# A helical minibinder against a Terriglobia response regulator receiver protein

An aspartate stands out at this site, a negative charge on a helical surface otherwise made largely of nonpolar side chains. The target is a response regulator receiver protein from Terriglobia, possibly a single domain of it, and the binder is a 68-residue helical miniprotein.

Target sequence: MLEKSDAGKTLILLVEDNPADVGLFRLALKDAELDCDLTVLEDGAAALSLIRHSDTGAGARIPDLAVLDLNLPKNGGLEVLEAIRANSAFANMRVAILSSSSSPRERARIEEFGVDRFITKPLDLDGFLGIGSVLKDLLREGSGQSASAL

Starting binder: NEEIIKDLEEIIEDLEEIKKDLEKLIKRAEKISDPRERRELLIIYYESFRAVIHDIKRLEFMIEELEQ

Predicted structure:
């Protein structure tokens, strides 16, 4: 069970243009019992705008985790990842890639920028619904000092 | 290329109609009070919804390639 250390819920940003995958993602989070707020952005331009113009001081908060599809309309997921890594406000935000496929060249570039998890979208439904547990484990790995297991 | 593009557009229109029907089914399923029944139906409908969206995107990409 995830514990909140500062009275706020975990905030997850999902950047995904496919509404069916968004729906399955929501079900996967429920299956894992991951108590979170979810913000969904449907293209790379929206994600870039949020990252480049983010106001972190006036009641807006930085997500604990961003989940990025590489295959986004307008601006691709690698461009979004680069922007995240170039902005020190997001230095501690965890990043997971969730993508149908990527070339070895794309995977090498992803490793260069550094991501906390790379997830190939499972072809089967049970695999897709299992993503929630992967993300829950990821959130626990880096928040032990802030999110005690009480 | 113009005749092929028109054929692809007609197929896309048919798929958009199926997509709208699936959206209605999803909305109905979300109102089911039994959480296990609701989840089971949503899974079925989202799986089909995903397939239809994928097919539409593939055909749209083919049209873009033909228009170059």
């Amino acid at each position: 069970m995830l514990e909140k250390s500062d009275a706020g819920k975990t905030l997850i940003l999902l950047v995904e243009d496919n509404p069916a995958d968004v729906g399955l993602f929501r079900l996967a989070l429920k299956d894992a019992e991951l108590d979170c707020d979810l913000t969904v952005l449907e293209d790379g331009a929206a994600a870039l705008s949020l990252i480049r113009h983010s106001d972190t001081g006036a009641g807006a908060r930085i997500p604990d985790l961003a989940v990025l599809d590489l295959n986004l309309p307008k601006n691709g997921g690698l461009e979004v990842l680069e922007a995240i890594r170039a902005n020190s406000a997001f230095a501690n935000m965890r990043v997971a890639i969730l993508s149908s496929s990527s070339s070895p060249r794309e995977r090498a570039r992803i490793e260069e920028f550094g991501v906390d998890r790379f997830i190939t979208k499972p072809l089967d439904l049970d695999g897709f619904l299992g993503i929630g547990s992967v993300l829950k484990d990821l959130l626990r790995e880096g928040s032990g000092q802030s999110a005690s297991a009480l | 290329n113009e005749e092929i593009i028109k054929d692809l557009e007609e197929i896309i229109e048919d798929l958009e109609e199926i997509k709208k029907d699936l959206e209605k089914l999803i909305k109905r399923a979300e109102k089911i009070s039994d959480p296990r029944e609701r989840r089971e139906l949503l899974i079925i409908y989202y799986e089909s919804f995903r397939a239809v969206i994928h097919d539409i995107k593939r055909l749209e990409f083919m049209i873009e390639e033909l228009e170059q």

That aspartate is the target's D21. Nearby lie P19, A20, G23 and the leucine-rich patch of L24, L27, L125 and L129, while D17 and D31 flank the site. The starting binder lays its second helix across this surface.

Every structure here, and every gain, loss or tie, is computed rather than measured. Each step mutates the parent sequence, meaning the best design so far. Mutations always belong to the binder, and the residues they contact belong to the target.

## The D17 edge and the D21 center

Step 1 is I53L+K57R. In the parent sequence, I53 rests against the target's P19 and K57 forms a salt bridge with D17. Predicted binding is essentially unchanged, and the parent stays. L53 and R57 keep the same partners, as might be expected when one aliphatic side chain and one cation replace their close relatives.

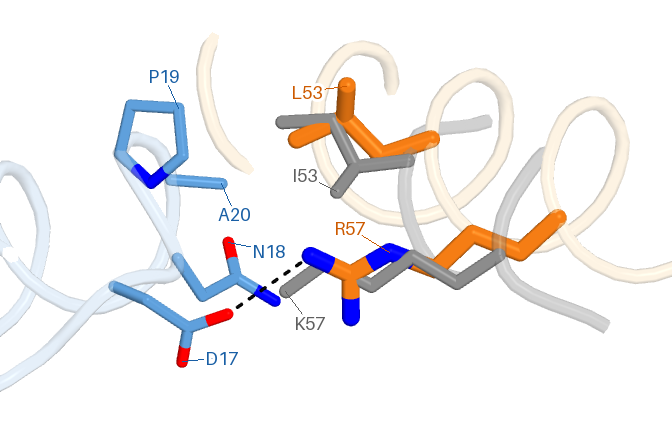
I53L+K57R near the target's D17, N18, P19 and A20, with old side chains in gray, new ones in orange and target residues in blue. The close-ups each come from a single predicted structure, whose polar contacts are dashed; only those that persist from model to model count as bonds in the text.

Step 2, F49V+R50Y, alters two central residues. F49 covers P19 and A20, while R50 lies against A20 and F128 and pairs with D21. Predicted binding is sharply reduced, and the variant cannot be placed reliably on the target. Tyrosine has no positive charge to offer D21 and valine covers less surface than phenylalanine, so either could be responsible.

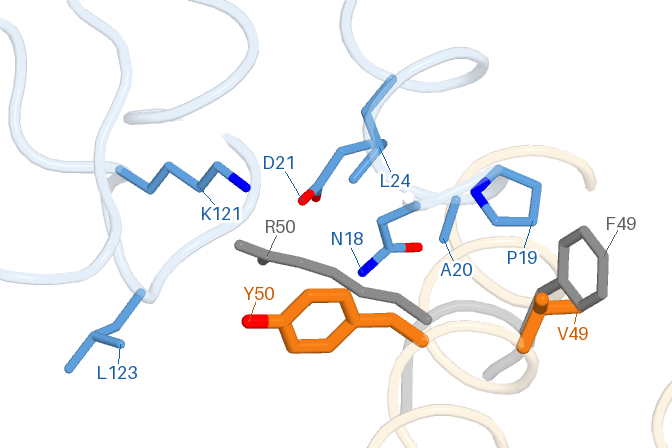
F49V+R50Y beside the target's P19, A20, D21 and L24.

## The leucine patch and its surroundings

Step 3 makes the single mutation E47M, where the glutamate only grazes L125. The predicted effect is strongly positive, and this becomes the parent sequence. M47 settles against L24 and L125, although I43 gives up its contact with L129. The likely reason is that a flexible, nonpolar side chain now covers leucines where a carboxylate was poorly suited.

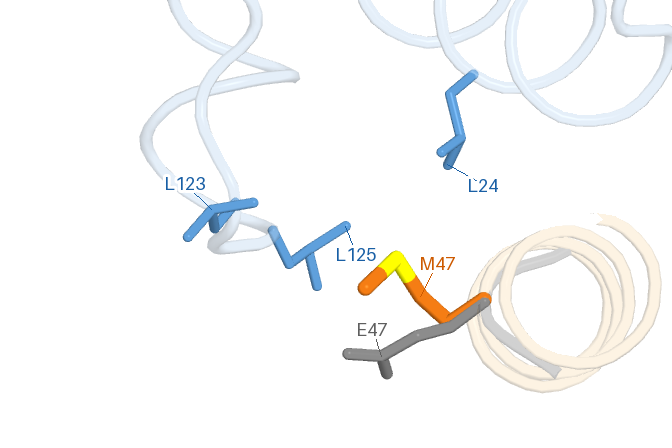
E47M with the target's L24, L123 and L125.

Step 4 combines R39W+I43L+Y46L+K57Q. R39 and K57 form the salt bridges to D31 and D17, I43 touches L125, and Y46 lies over G23, L24 and L27. The variant underperforms in silico and is dropped. W39 lies against L27, D31 and L129, L43 adds L27 and L129 to its contacts, and L46 keeps the tyrosine's partners, but Q57 makes no lasting contact. The extra nonpolar contact may not repay the loss of both flanking salt bridges.

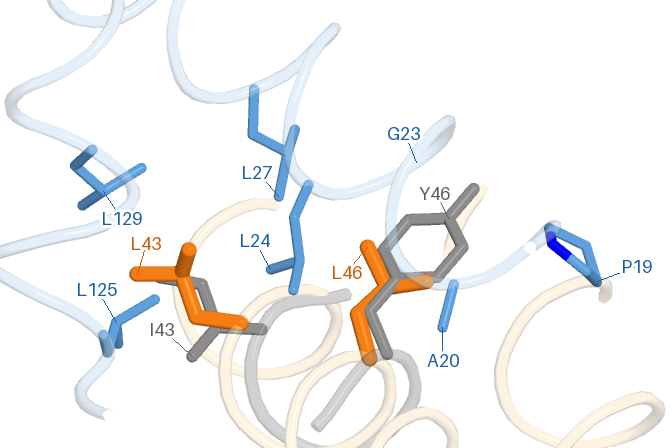
I43L and Y46L, part of this step, over the target's G23, L24, L27, L125 and L129.

Step 5, R39Q+F49Y, replaces the partner of D31 and the ring over P19 and A20. It is expected to hurt binding badly, and no dependable binding mode emerges. Glutamine loses the charge, and tyrosine brings a hydroxyl to a nonpolar contact. Since step 4 stays docked without R39, the missing salt bridge may not be the whole explanation.

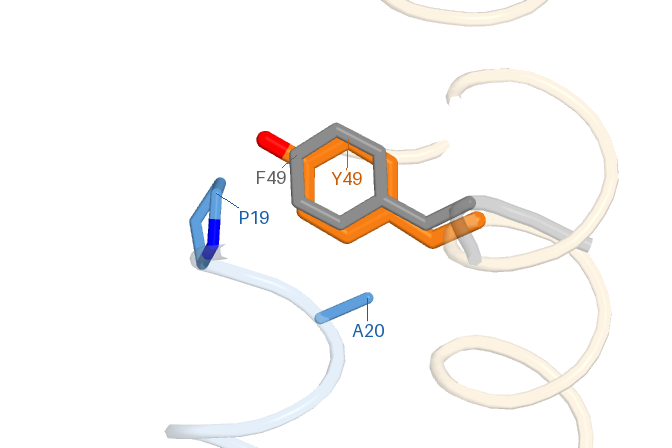
F49Y, one of this step's mutations, next to the target's P19 and A20.

Step 6 tests E23L on the binder's first helix, where the glutamate has no regular contact with the target. Predicted binding is reduced, so the parent is retained. L23 does not engage the target either, and Y46 gains a contact with A20. These contacts do not explain the loss.

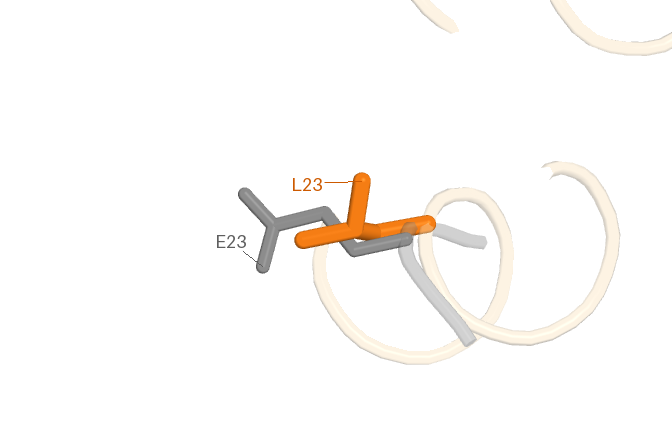
E23L, with no target residue near enough to be drawn.

## Along the binder's second helix

Step 7 is L42H+Y46L+R50W+I53T. L42 touches L27, Y46 spans G23, L24 and L27, and I53 meets N18 and P19 in this parent. R50, besides its contacts with A20, D21 and F128, donates a hydrogen bond to the P122 backbone. The predicted effect is strongly negative, with no trustworthy complex. Tryptophan cannot reproduce the salt bridge, and two aliphatic contacts become more polar, so there are several plausible causes.

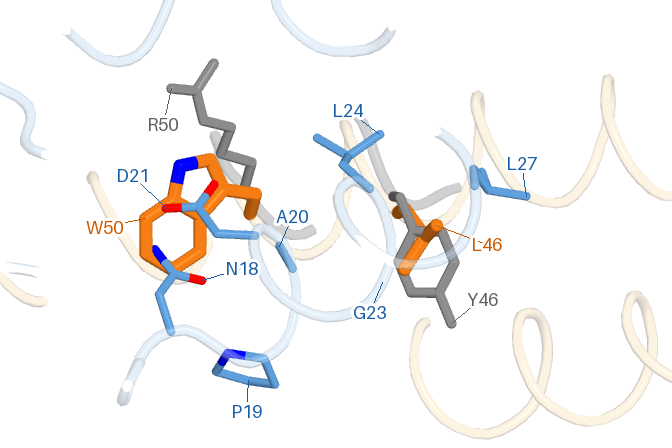
R50W and Y46L near the target's A20, D21, G23, L24 and L27, with the variant laid onto the parent's pose.

Step 8, I43L+F49L+R50I+I53T, changes the contact with L125, the residues over N18, P19 and A20, and the arginine at D21. The variant falls far below the parent in silico, and its placement is uncertain. Isoleucine at position 50 can neither pair with D21 nor hydrogen-bond to the P122 backbone through its side chain, which probably contributes.

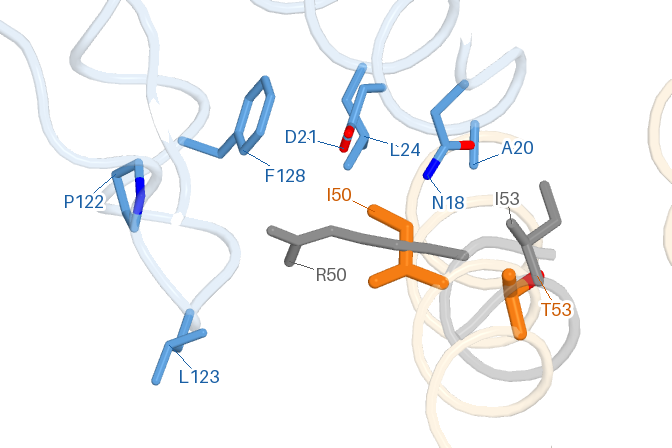
R50I and I53T amid the target's N18, A20, D21, P122 and F128.

In step 9, R39W+Y46L+R50K+I53G replaces the partners of D31 and D21, the tyrosine over G23, L24 and L27, and the isoleucine at N18 and P19. Predicted binding is greatly reduced, again without a credible docked structure. Lysine keeps the charge but lacks arginine's broad hydrogen-bonding head. Glycine also removes a contact and tends to weaken helices, so the lysine cannot be judged separately.

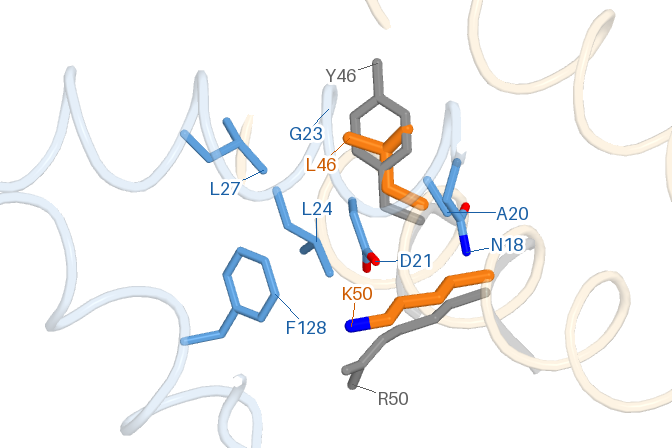
R50K and Y46L by the target's A20, D21, L24, L27 and F128, with the variant superposed on the parent's pose.

Step 10 makes F61R, farther along the helix, where the phenylalanine has no persistent target contact. The predicted effect is neutral and the parent stays. R61 also remains clear of the target, which probably explains why so large a chemical change matters so little.

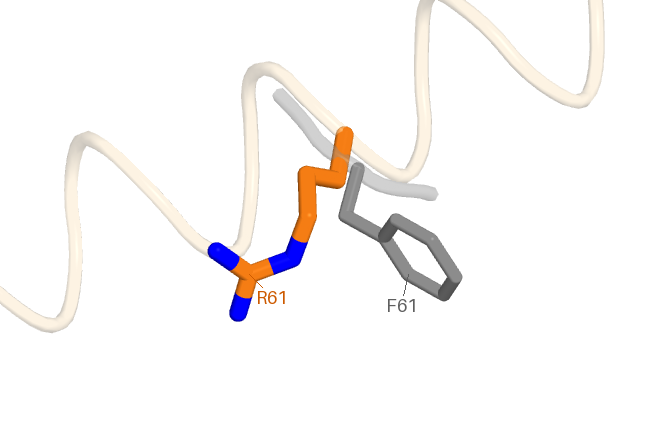
F61R, with no target residue within drawing range.

Step 11, L42I+I43V+R50W+K57H, alters the contacts with L27 and L125 and the salt bridges to D21 and D17. This is expected to hurt binding severely, and the variant finds no reliable position. Losing both charge pairs is a likely cause. Every variant lacking R50 has fared this way, although each carries other mutations too.

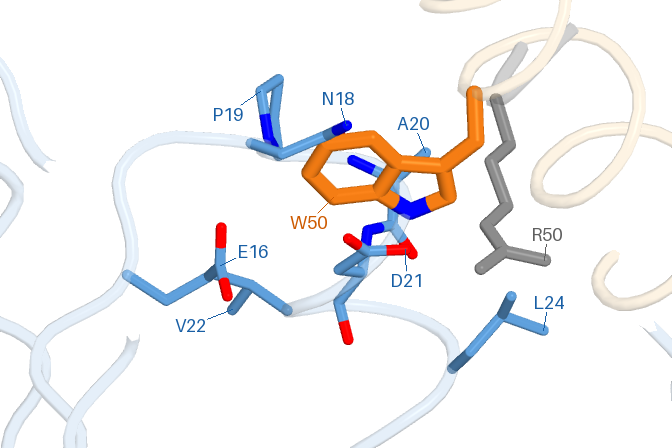
R50W near the target's N18, P19, A20, D21 and L24, with the variant overlaid on the parent's pose.

## Around N18 and P19

Step 12 is F49L+H54R+K57R+R58A. F49 covers P19 and A20, H54 brushes N18, K57 pairs with D17, and R58 has no stable partner on the target. Predicted binding is improved, and all four mutations pass into the parent sequence.

L49 touches A20, R54 just reaches L123, R57 keeps the D17 salt bridge, and A58 stays out of contact. Elsewhere, L42 loses L27. The contacts offer no clear reason for the gain, and no single mutation can take credit. F49L is evidently acceptable in this setting, which makes it a less likely culprit in step 8.

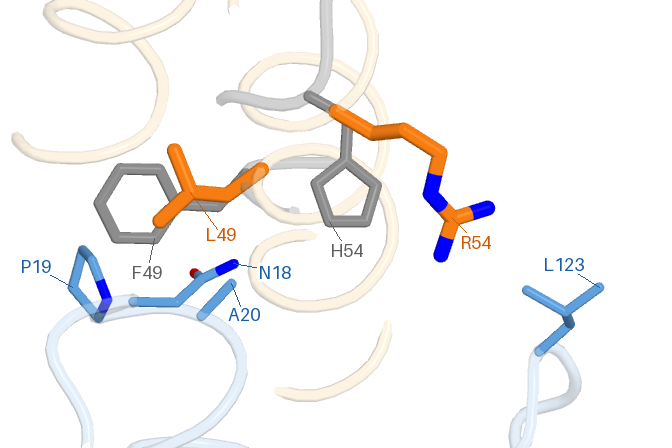
F49L and H54R with the target's N18, P19, A20 and L123.

Step 13 combines A51S+I53E+R57K+L59I. I53 lies against N18 and P19 and R57 pairs with D17, while A51 and L59 make no sustained contact. The predicted effect is negative, and the variant is set aside.

E53 hydrogen-bonds to N18 but no longer covers P19, K57 does not hold D17, and S51 and I59 remain unengaged. New contacts of I43 with L27, Y46 with A20 and M47 with D124 do not make up the difference. Lysine bridges to D17 in earlier parents, so the glutamate may be the problem, removing nonpolar cover and perhaps drawing K57 away.

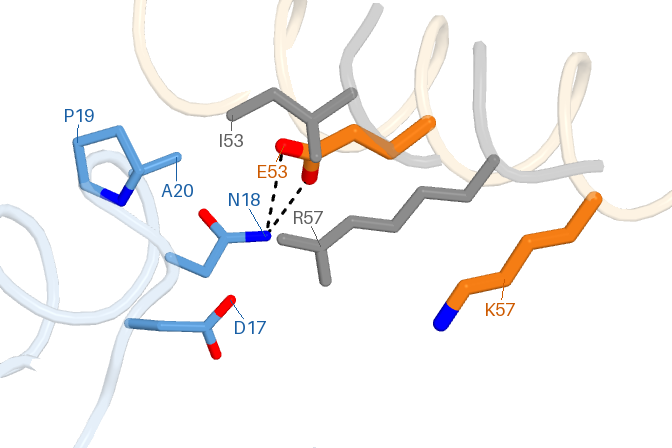
I53E and R57K facing the target's D17, N18, P19 and A20.

## The surface around L24 and L125

Step 14, I43A+Y46A, trims the side chain on L125 and the one spanning G23, L24 and L27. The variant underperforms by a wide margin in silico. A43 still touches L125, but A46 retains only L24, while L42 regains L27 and M47 reaches D124. Alanines are probably too small to cover this patch, with the visible loss at position 46.

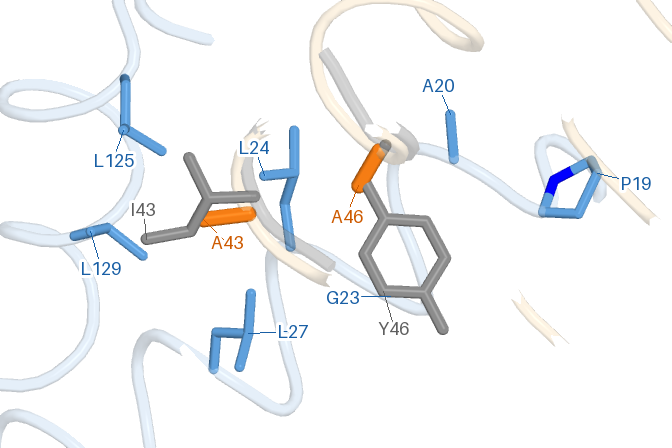
I43A+Y46A over the target's G23, L24, L27 and L125.

Step 15 makes M47I, replacing the methionine that contacts L24 and L125. Predicted binding is reduced, so methionine stays. I47 keeps L125 but misses L24. L42 regains L27, yet R50 loses a hydrogen bond that it makes to the L123 backbone in this parent. Nonpolar character alone seems insufficient here, and methionine's longer, unbranched chain probably supplies the necessary reach.

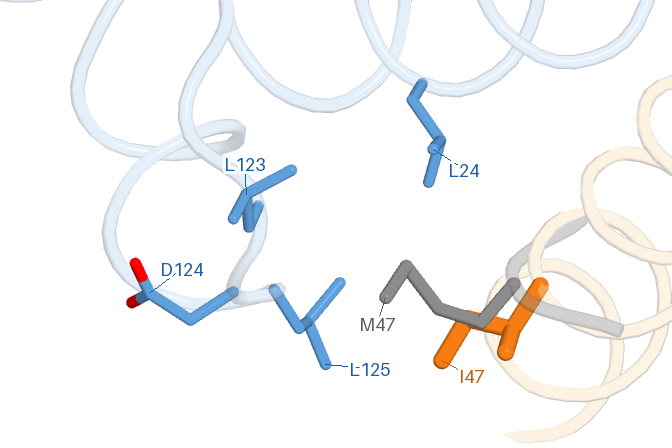
M47I beside the target's L24, L123, D124 and L125.

## The binder's two helices

Step 16, K24E, reverses a charge on the binder's first helix, at a residue with no consistent target contact. Predicted binding is about the same, and the mutation is not kept. The glutamate finds no partner either, suggesting that this charge matters little to the interface.

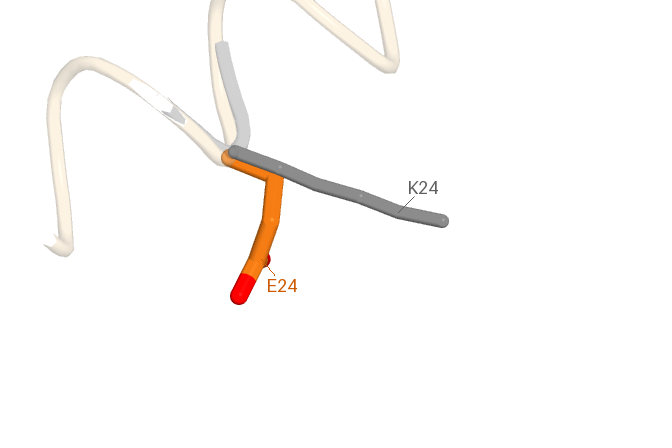
K24E, with no target residue close enough to appear.

Step 17 is V52T, on the second helix, where the valine does not regularly touch the target. The variant roughly ties with the parent in silico, and valine stays. Threonine has a similar shape and also makes no steady contact, which may be why its hydroxyl is tolerated.

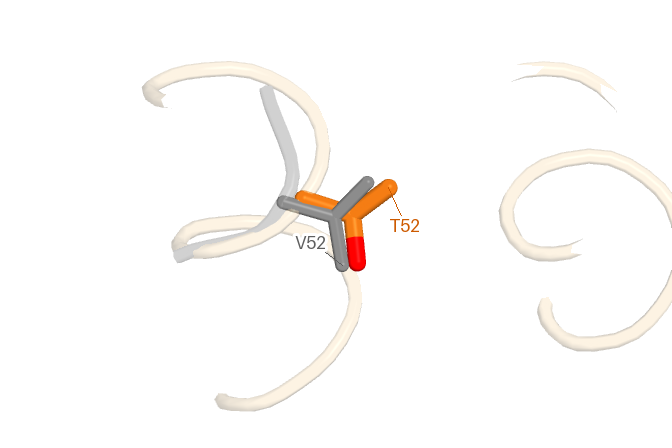
V52T, shown without target residues because none is near enough.

Step 18 is E23L+Y46L. The binder's E23 is out of contact, and Y46 lies over the target's G23, L24 and L27. Predicted binding is improved, and both mutations are kept. L23 now reaches P19, and L46 adds A20 to the tyrosine's partners. L42 recovers L27 and L49 recovers P19.

E23L alone has a negative predicted effect in step 6, where the binder still carries Y46 and F49. Smaller leucines at those positions may let the binder sit closer and bring its first helix within reach. That remains an inference, since Y46L is never tested alone.

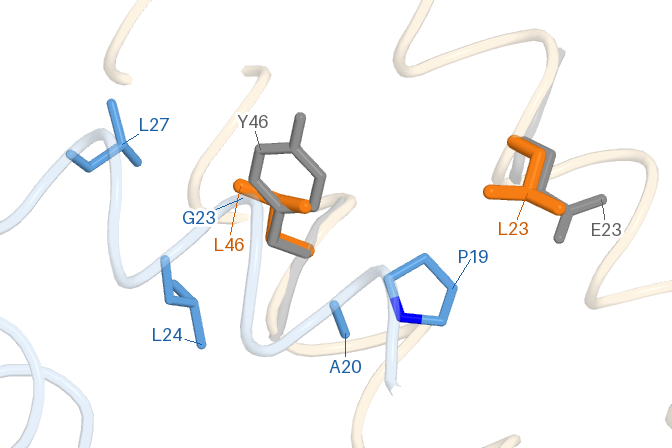
E23L+Y46L against the target's P19, A20, G23, L24 and L27.

## What the target asks of a binder

The design from step 18 is the best overall. It carries E23L+Y46L+E47M+F49L+H54R+K57R+R58A, far outperforms the starting binder in silico, and has a confidently predicted interface.

Final binder: NEEIIKDLEEIIEDLEEIKKDLLKLIKRAEKISDPRERRELLIIYLMSLRAVIRDIRALEFMIEELEQ

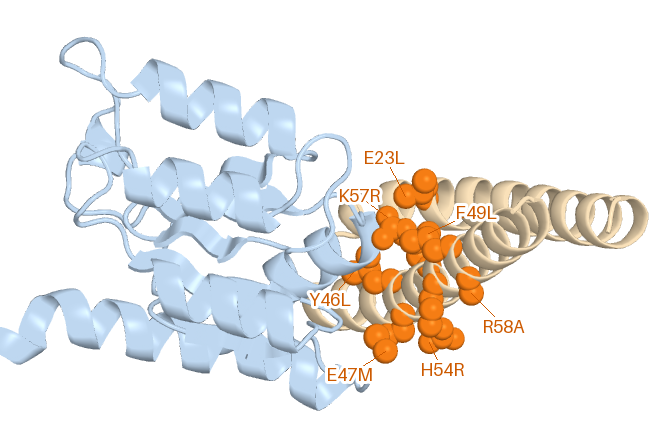
The final complex, with the target in pale blue, the binder in pale orange and side chains that differ from the start as orange spheres.

The predictions favor a nonpolar face with an arginine at its center and a positive charge on each flank. The binder's R50 pairs with D21, lies against A20 and F128, and hydrogen-bonds to the backbones of P122 and L123. R39 meets D31, and arginine or lysine at position 57 can meet D17. The case for these charges rests on combined mutations.

The clearest single preference is methionine at position 47, which reaches L24 and L125 and is predicted to beat both glutamate and isoleucine. Around it, the models favor aliphatic side chains: L42 on L27, I43 on L125, and L46 across A20, G23, L24 and L27. L49 and I53 cover the region of N18, P19 and A20, joined by L23 when positions 46 and 49 are also leucine. The substitutions tried at binder positions 24, 52 and 61 make little predicted difference.

The predictions argue against replacing R50, giving up the flanking salt bridges, shrinking positions 43 and 46 together to alanine, or placing an acidic side chain against the leucine patch or P19.